The target is elongation factor 1-beta from a Heimdallarchaeota archaeon.

Target sequence: MSNVLSILKVIPTSPEANREELLAKAKGELSEGLEIEILKYEEEPLFFGLVAMKLFVKTVDSDEGSEVLQTFEQRLIDVEEIDNCEVELQTIIDY

Starting minibinder: SNAYRDRRLPVREDGEMEAVRTRPSEEMAEEFARLARERATEPVEIEVRPASEFGEEAGPHFIIFFGGDEAVQRAIDAAVEALLNR

Co-folded model of the target and the binder:
């Protein structure tokens, strides 16, 4: 079955945001009930001490998987400490 | 079909193409293409072009693969694996 890799670029509202806690939230309550796997986490320094959080996520290559990803993105954007969430790269993978 | 697959770029008649459709910076698109070229074990051709060349909104780039469906998918899988393991 085909899957989709998405790289989500998540920008916190401030350099003071606790990215470790945000990552834990993404892996826990924000992914609850969703068929989504976080494969990798990277950080990308921006300006003024702000650091982007890059989440490599896997969802099923299907309409249901697309809805799961949209839900996850919306949950991320709804976190007070998160300013923005964009898909930086998205491709079909065969594993 | 599904929403992910319905947004592919048209392929040229003489080859098959998978576009990595997102809003990557030129840097991300070139890096993904570089990893795919480096890791490909079968004949594939890979180009990075701005989406504006295809009538899309400005900003994002497309990564265009030419080759057989399975060869292209293996190159993509290898590039993803490289990204995950760097």
């Amino acid at each position: 079955m085909s899957n989709v890799l998405s790289i989500l670029k998540v920008i916190p509202t401030s350099p003071e945001a606790n990215r470790e806690e945000l990552l834990a939230k993404a892996k826990g309550e924000l992914s609850e009930g969703l068929e989504i796997e976080i494969l990798k986490y990277e950080e990308e320094p921006l300006f003024f001490g702000l650091v982007a959080m890059k989440l490599f996520v896997k969802t099923v290559d299907s309409d249901e998987g697309s809805e799961v990803l949209q839900t996850f993105e919306q949950r991320l954007i709804d976190v007070e400490e998160i300013d923005n969430c964009e898909v930086e790269l998205q491709t079909i993978i065969d594993y | 079909s599904n929403a992910y697959r319905d947004r592919r770029l048209p392929v040229r008649e003489d080859g098959e193409m998978e576009a990595v459709r997102t809003r990557p910076s030129e840097e991300m698109a070139e890096e993904f293409a570089r990893l795919a070229r480096e890791r490909a074990t079968e004949p594939v051709e890979i180009e990075v072009r701005p989406a504006s060349e295809f009538g899309e909104e400005a900003g994002p780039h497309f990564i265009i693969f030419f080759g057989g469906d399975e060869a292209v998918q293996r190159a993509i899988d290898a590039a993803v694996e490289a990204l995950l393991n760097r």

Every structure and effect described here was predicted by computer rather than measured.

## Trial 1: Leu84→Glu

Leu84, in the binder's second helix, rested against target Leu39 and Phe56. With Leu84→Glu in place, predicted binding was far weaker than for the starting sequence, which remained the working design. No reliable bound arrangement emerged, plausibly because a charged side chain suits this greasy patch poorly.

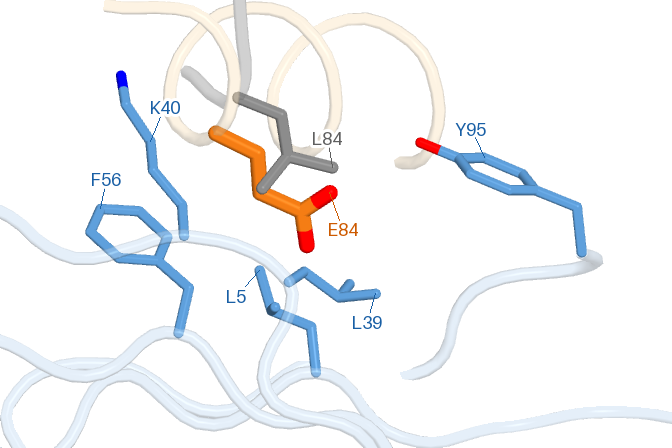
Leu84→Glu laid onto the earlier pose, with the old side chain gray, the new one orange, and target residues including Leu39 and Phe56 blue. Each close-up shows one of several predicted models, with close polar atoms joined by dashes; the description keeps to bonds found in a majority of the models.

## Trial 2: Arg21→Val + Phe32→Tyr

The binder's loop residue Arg21 grazed target Gln90, while Phe32, in its first helix, lay against target Leu89. With both mutations, the binder's modelled hold loosened sharply. It could not be placed with confidence, and neither change can be blamed alone.

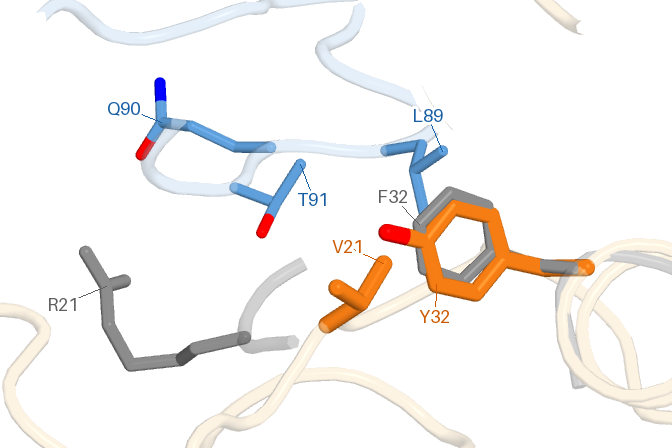
Arg21→Val + Phe32→Tyr laid onto the earlier pose, near target Leu89, Gln90 and Thr91.

## Trial 3: Arg23→Glu + Leu84→Asn

Arg23, on the binder's third strand, brushed target Val87 and Glu88, and Leu84 covered target Leu39 and Phe56. Once the pair was introduced, the predicted interaction weakened greatly, leaving no dependable pose. An acid near target Glu88, lost hydrophobic packing, or both could be responsible.

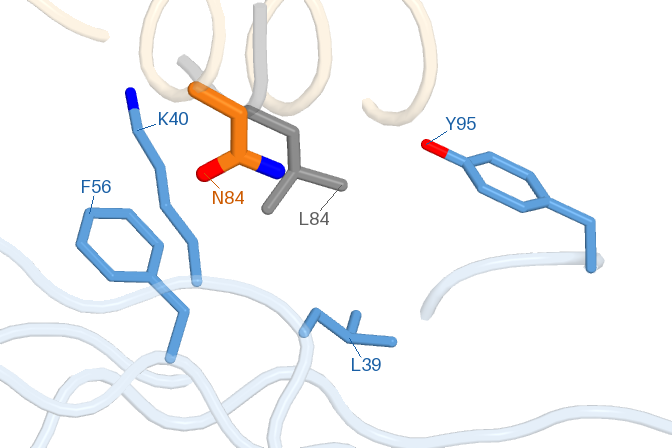
Leu84→Asn laid onto the earlier pose, near target Leu39 and Phe56.

## Trial 4: Asp77→Asn

Asp77, in the binder's second helix, touched target Tyr95 and hydrogen-bonded to the backbone of target Asp94, bringing two negative charges close. The computed grip of the Asp77→Asn variant tightened, making it the working design. Neutral asparagine hydrogen-bonded to Asp94 and stayed against Tyr95. Easing the repulsion may have helped, at least in this version of the binder.

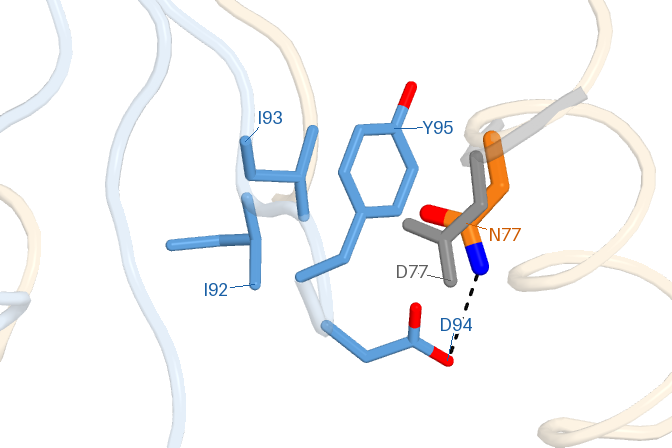
Asp77→Asn beside target Asp94 and Tyr95.

## Trial 5: Pro24→Ala

Pro24, on the binder's third strand, only skimmed target Glu88 and Leu89. Under Pro24→Ala, interaction was predicted to be more favorable, and the mutation joined the working design. Alanine settled against Leu89. Its small methyl group probably fits well here, and it lacks the ring that makes proline awkward in strands.

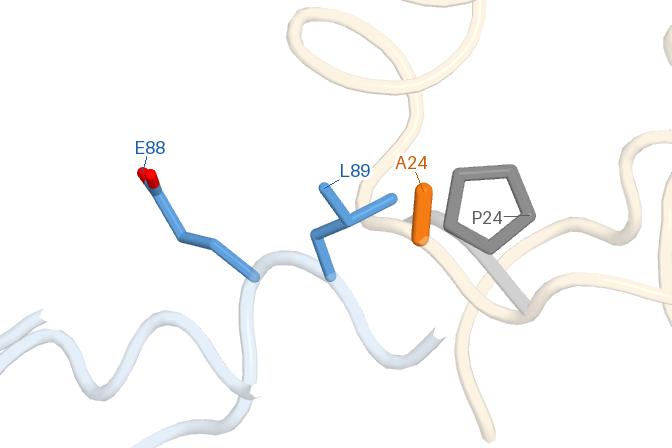
Pro24→Ala beside target Glu88 and Leu89.

## Trial 6: Asn77→Asp

This trial restored aspartate at binder position 77, where asparagine contacted target Asp94 and Tyr95. Against the working design, predicted binding was about equal, and Asn77 stayed. The like charges were close again, so asparagine's earlier advantage may depend on context, which now included Ala24.

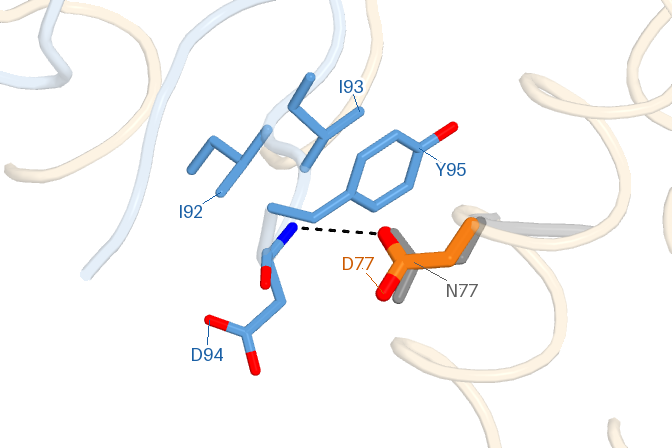
Asn77→Asp beside target Asp94 and Tyr95.

## Trial 7: Phe32→Trp

The binder's Phe32 leaned on target Leu89. With tryptophan in its place, computed binding was much weaker than for the working design. The larger ring kept Leu89 and reached target Thr91, while binder Gln73 lost its packing against target Asp94. The site may have little room beyond a phenyl ring.

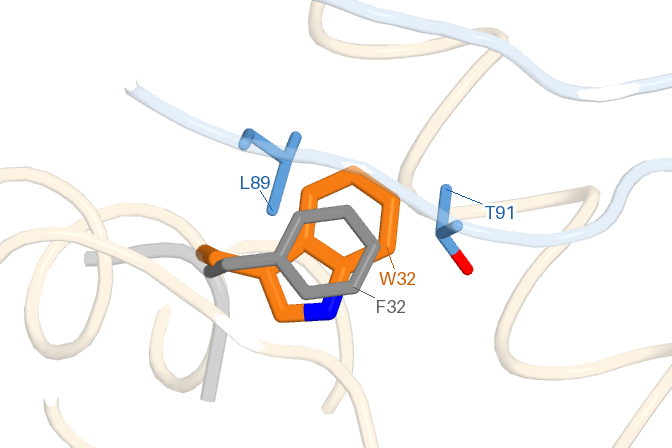
Phe32→Trp beside target Leu89 and Thr91.

## Trial 8: Val80→Ala

Val80, in the binder's second helix, nestled against target Leu5 and Ile93. With Val80→Ala, the predicted hold was essentially unchanged, and valine was retained. Alanine hardly reached either residue, but new hydrogen bonds from the same helix to target Asp94 and Tyr95 may have compensated.

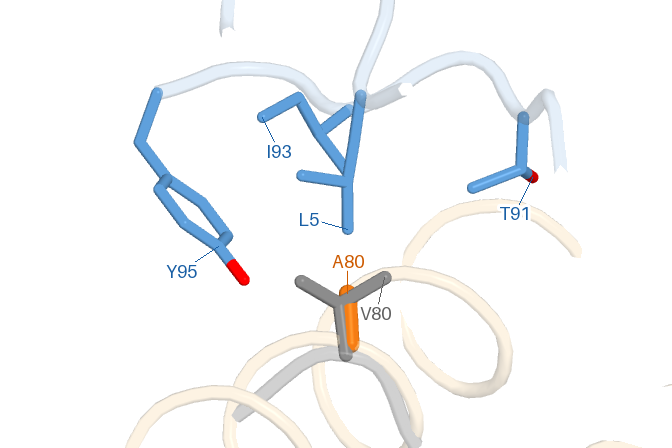
Val80→Ala near target Leu5, Ile93 and Tyr95.

## Trial 9: Gln73→Ile

Gln73, also in the binder's second helix, hydrogen-bonded to the backbone of target Ile92 and touched target Asp94. Once isoleucine was introduced, the modelled interaction weakened. It touched both residues, but the binder shifted. Isoleucine's side chain cannot make the hydrogen bond, a likely reason for the loss.

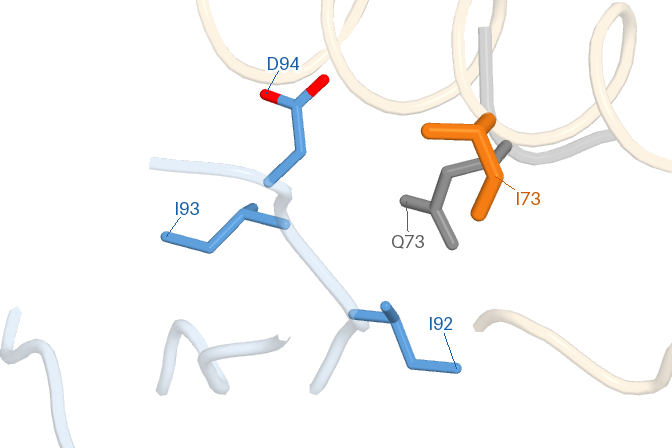
Gln73→Ile beside target Ile92 and Asp94.

## Trial 10: Leu83→Arg

Late in the binder's second helix, Leu83 hydrogen-bonded through its backbone to target Lys40. The predicted grip of the Leu83→Arg variant loosened. Arginine kept that bond, formed a salt bridge with target Glu42 and touched target Phe56. However, its positive charge sat near target Lys40 and Lys54, perhaps outweighing those gains.

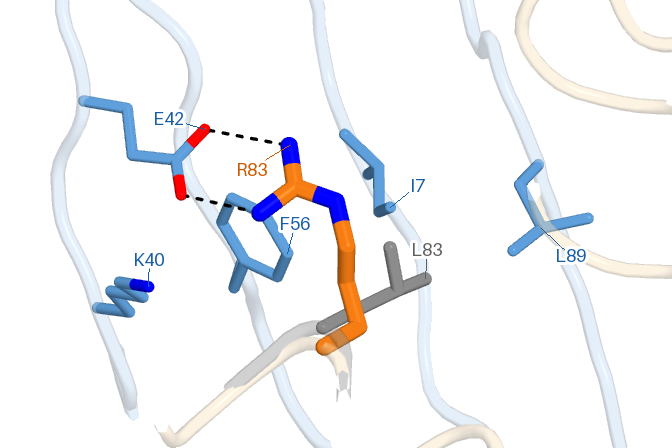
Leu83→Arg near target Lys40, Glu42 and Phe56.

## Trial 11: Arg5→Ala

The binder's loop residue Arg5 originally formed a salt bridge with target Asp61, but had no lasting contact in the working design. Under Arg5→Ala, the computed interaction was about the same, and the mutation was set aside. Alanine found no regular partner either, suggesting that this side chain contributed little.

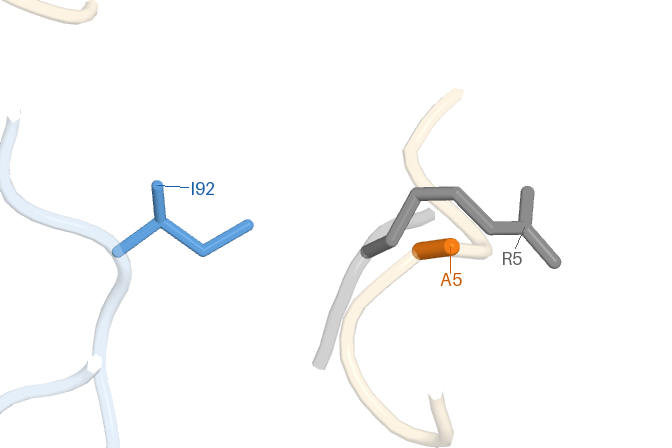
Arg5→Ala shown with target Ile92.

## Trial 12: Val11→Ser + Ser25→Thr

Both positions lie in binder loops: Val11 had no persistent target contact, while Ser25 paired backbone to backbone with target Glu88. Compared with the working design, the variant was predicted to bind about equally well and was not kept. Threonine preserved the bond and added packing against Glu88, while Ser11 stayed uninvolved.

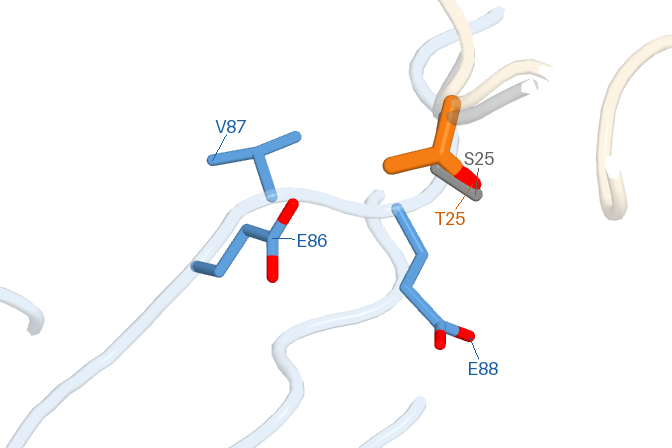
Ser25→Thr near target Glu86, Val87 and Glu88.

## Trial 13: Leu83→Trp

The binder's Leu83 met target Lys40 through its backbone. With Leu83→Trp in place, predicted binding was far weaker than for the working design. Tryptophan spread over target Ile7, Phe56 and Leu89, but binder Arg86 lost its salt bridge to target Glu42. The bulky ring may have disturbed this end of the helix.

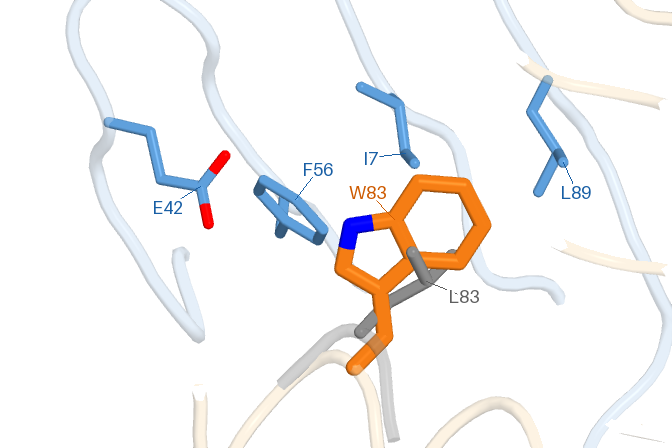
Leu83→Trp near target Ile7, Glu42, Phe56 and Leu89.

## Trial 14: Ala24→Trp

The binder's Ala24 sat against target Leu89. With Ala24→Trp, the modelled hold loosened drastically. Tryptophan contacted target Glu88 and Leu89, but hydrogen bonds from binder Thr22 to target Thr91 and from binder Arg23 to target Gln90 disappeared. Its bulk probably pried that stretch of strand away.

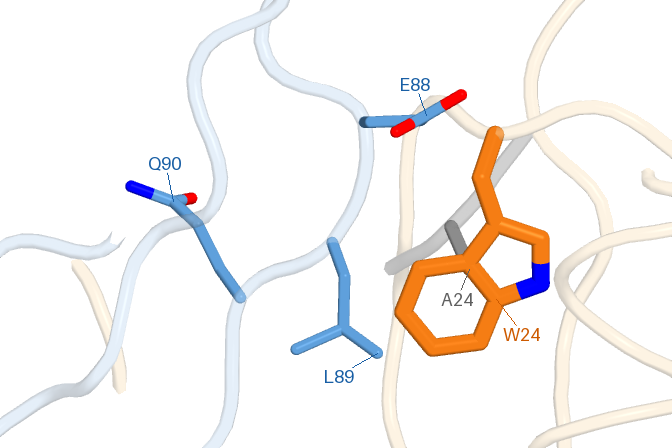
Ala24→Trp beside target Glu88, Leu89 and Gln90.

## Trial 15: Phe32→Tyr + Gln73→Glu

Binder Phe32 touched target Leu89, and binder Gln73 engaged target Ile92 and Asp94. Once both mutations were introduced, the predicted interaction weakened severely. Tyrosine gained a hydrogen bond to target Thr91, but binder Ile76 lost its packing there. Glu73 disengaged, possibly repelled by Asp94. The two effects cannot be separated.

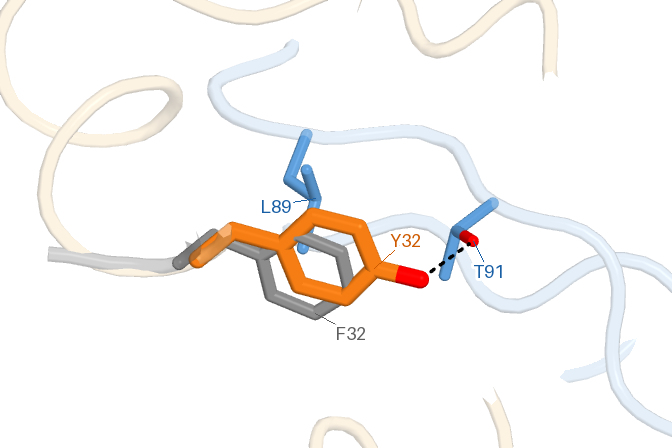
Phe32→Tyr beside target Leu89 and Thr91.

## Trial 16: Ala24→Val + Leu83→Lys

Binder Ala24 rested on target Leu89, and the backbone of binder Leu83 bonded to target Lys40. The double variant's computed grip loosened greatly. Both contacts survived and lysine also reached target Ile7, so the contacts do not explain the drop. Extra bulk at 24 or positive charge at 83 might be responsible.

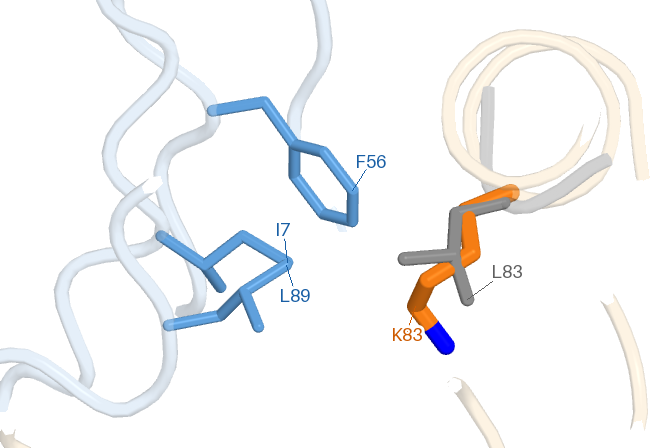
Leu83→Lys near target Ile7, Phe56 and Leu89.

## Trial 17: Ala24→Leu

Leucine replaced the binder alanine that lay against target Leu89. Under this mutation, interaction was predicted to be strongly disfavored. Leucine touched target Glu88 and Leu89, but the strand's hydrogen bonds to target Gln90 and Thr91 were lost. Tryptophan had cost the same bonds, which points to crowding.

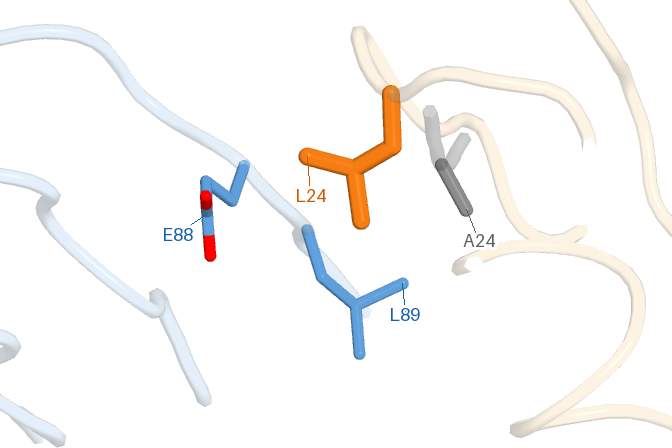
Ala24→Leu beside target Glu88 and Leu89, with the old binder laid onto the new pose.

## Trial 18: Ser25→Thr + His61→Tyr

Binder Ser25 shared a backbone hydrogen bond with target Glu88, while His61, on the binder's fifth strand, had no consistent target contact. Against the working design, predicted binding improved, and both mutations were kept. Threonine again packed against Glu88, and binder Arg21 gained contacts with target Thr91 and Ile92. Tyr61 did not engage the target. Because Ser25→Thr had made no difference alongside Val11→Ser, tyrosine may have helped indirectly, but neither mutation was tested alone.

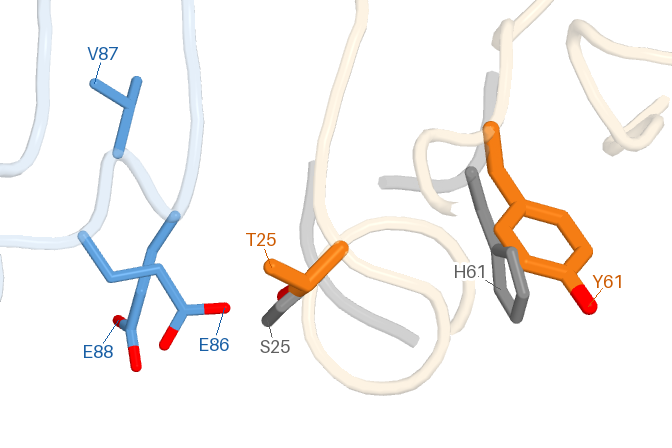
Ser25→Thr + His61→Tyr shown with target Glu86, Val87 and Glu88.

## What the target wants

The best design carried Pro24→Ala + Ser25→Thr + His61→Tyr + Asp77→Asn. It was predicted to bind far better than the start, with a confidently modelled interface.

Final sequence: SNAYRDRRLPVREDGEMEAVRTRATEEMAEEFARLARERATEPVEIEVRPASEFGEEAGPYFIIFFGGDEAVQRAINAAVEALLNR

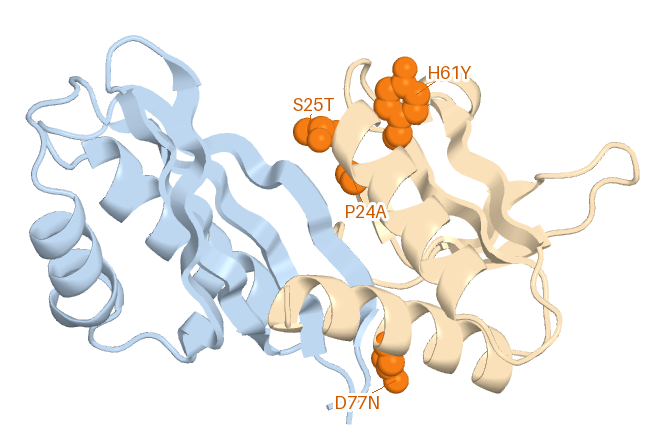
The final complex, with the target pale blue, the binder pale orange and the changed side chains as orange spheres.

The predictions favor a binder whose residues 21 to 25 hydrogen-bond along the target strand from Glu88 to Ile92. Within that stretch, they prefer a small alanine at 24, which joins binder Met28 and Phe32 around target Leu89.

The binder's second helix carries much of the remaining interface. Here the models favor glutamine at 73 to bond with the backbone of target Ile92, leucine at 83, and a hydrophobic leucine at 84 against target Phe56. Neutral asparagine at 77, beside target Asp94, matched or beat aspartate, and positions 5 and 80 tolerated alanine.

The predictions argue against bulky residues at binder position 24, tryptophan at 32 or 83, arginine at 83 near the target's lysines, and glutamate at 84. Several larger side chains gained contacts yet weakened predicted binding, so the models favor preserving the existing fit over simply touching more of the target.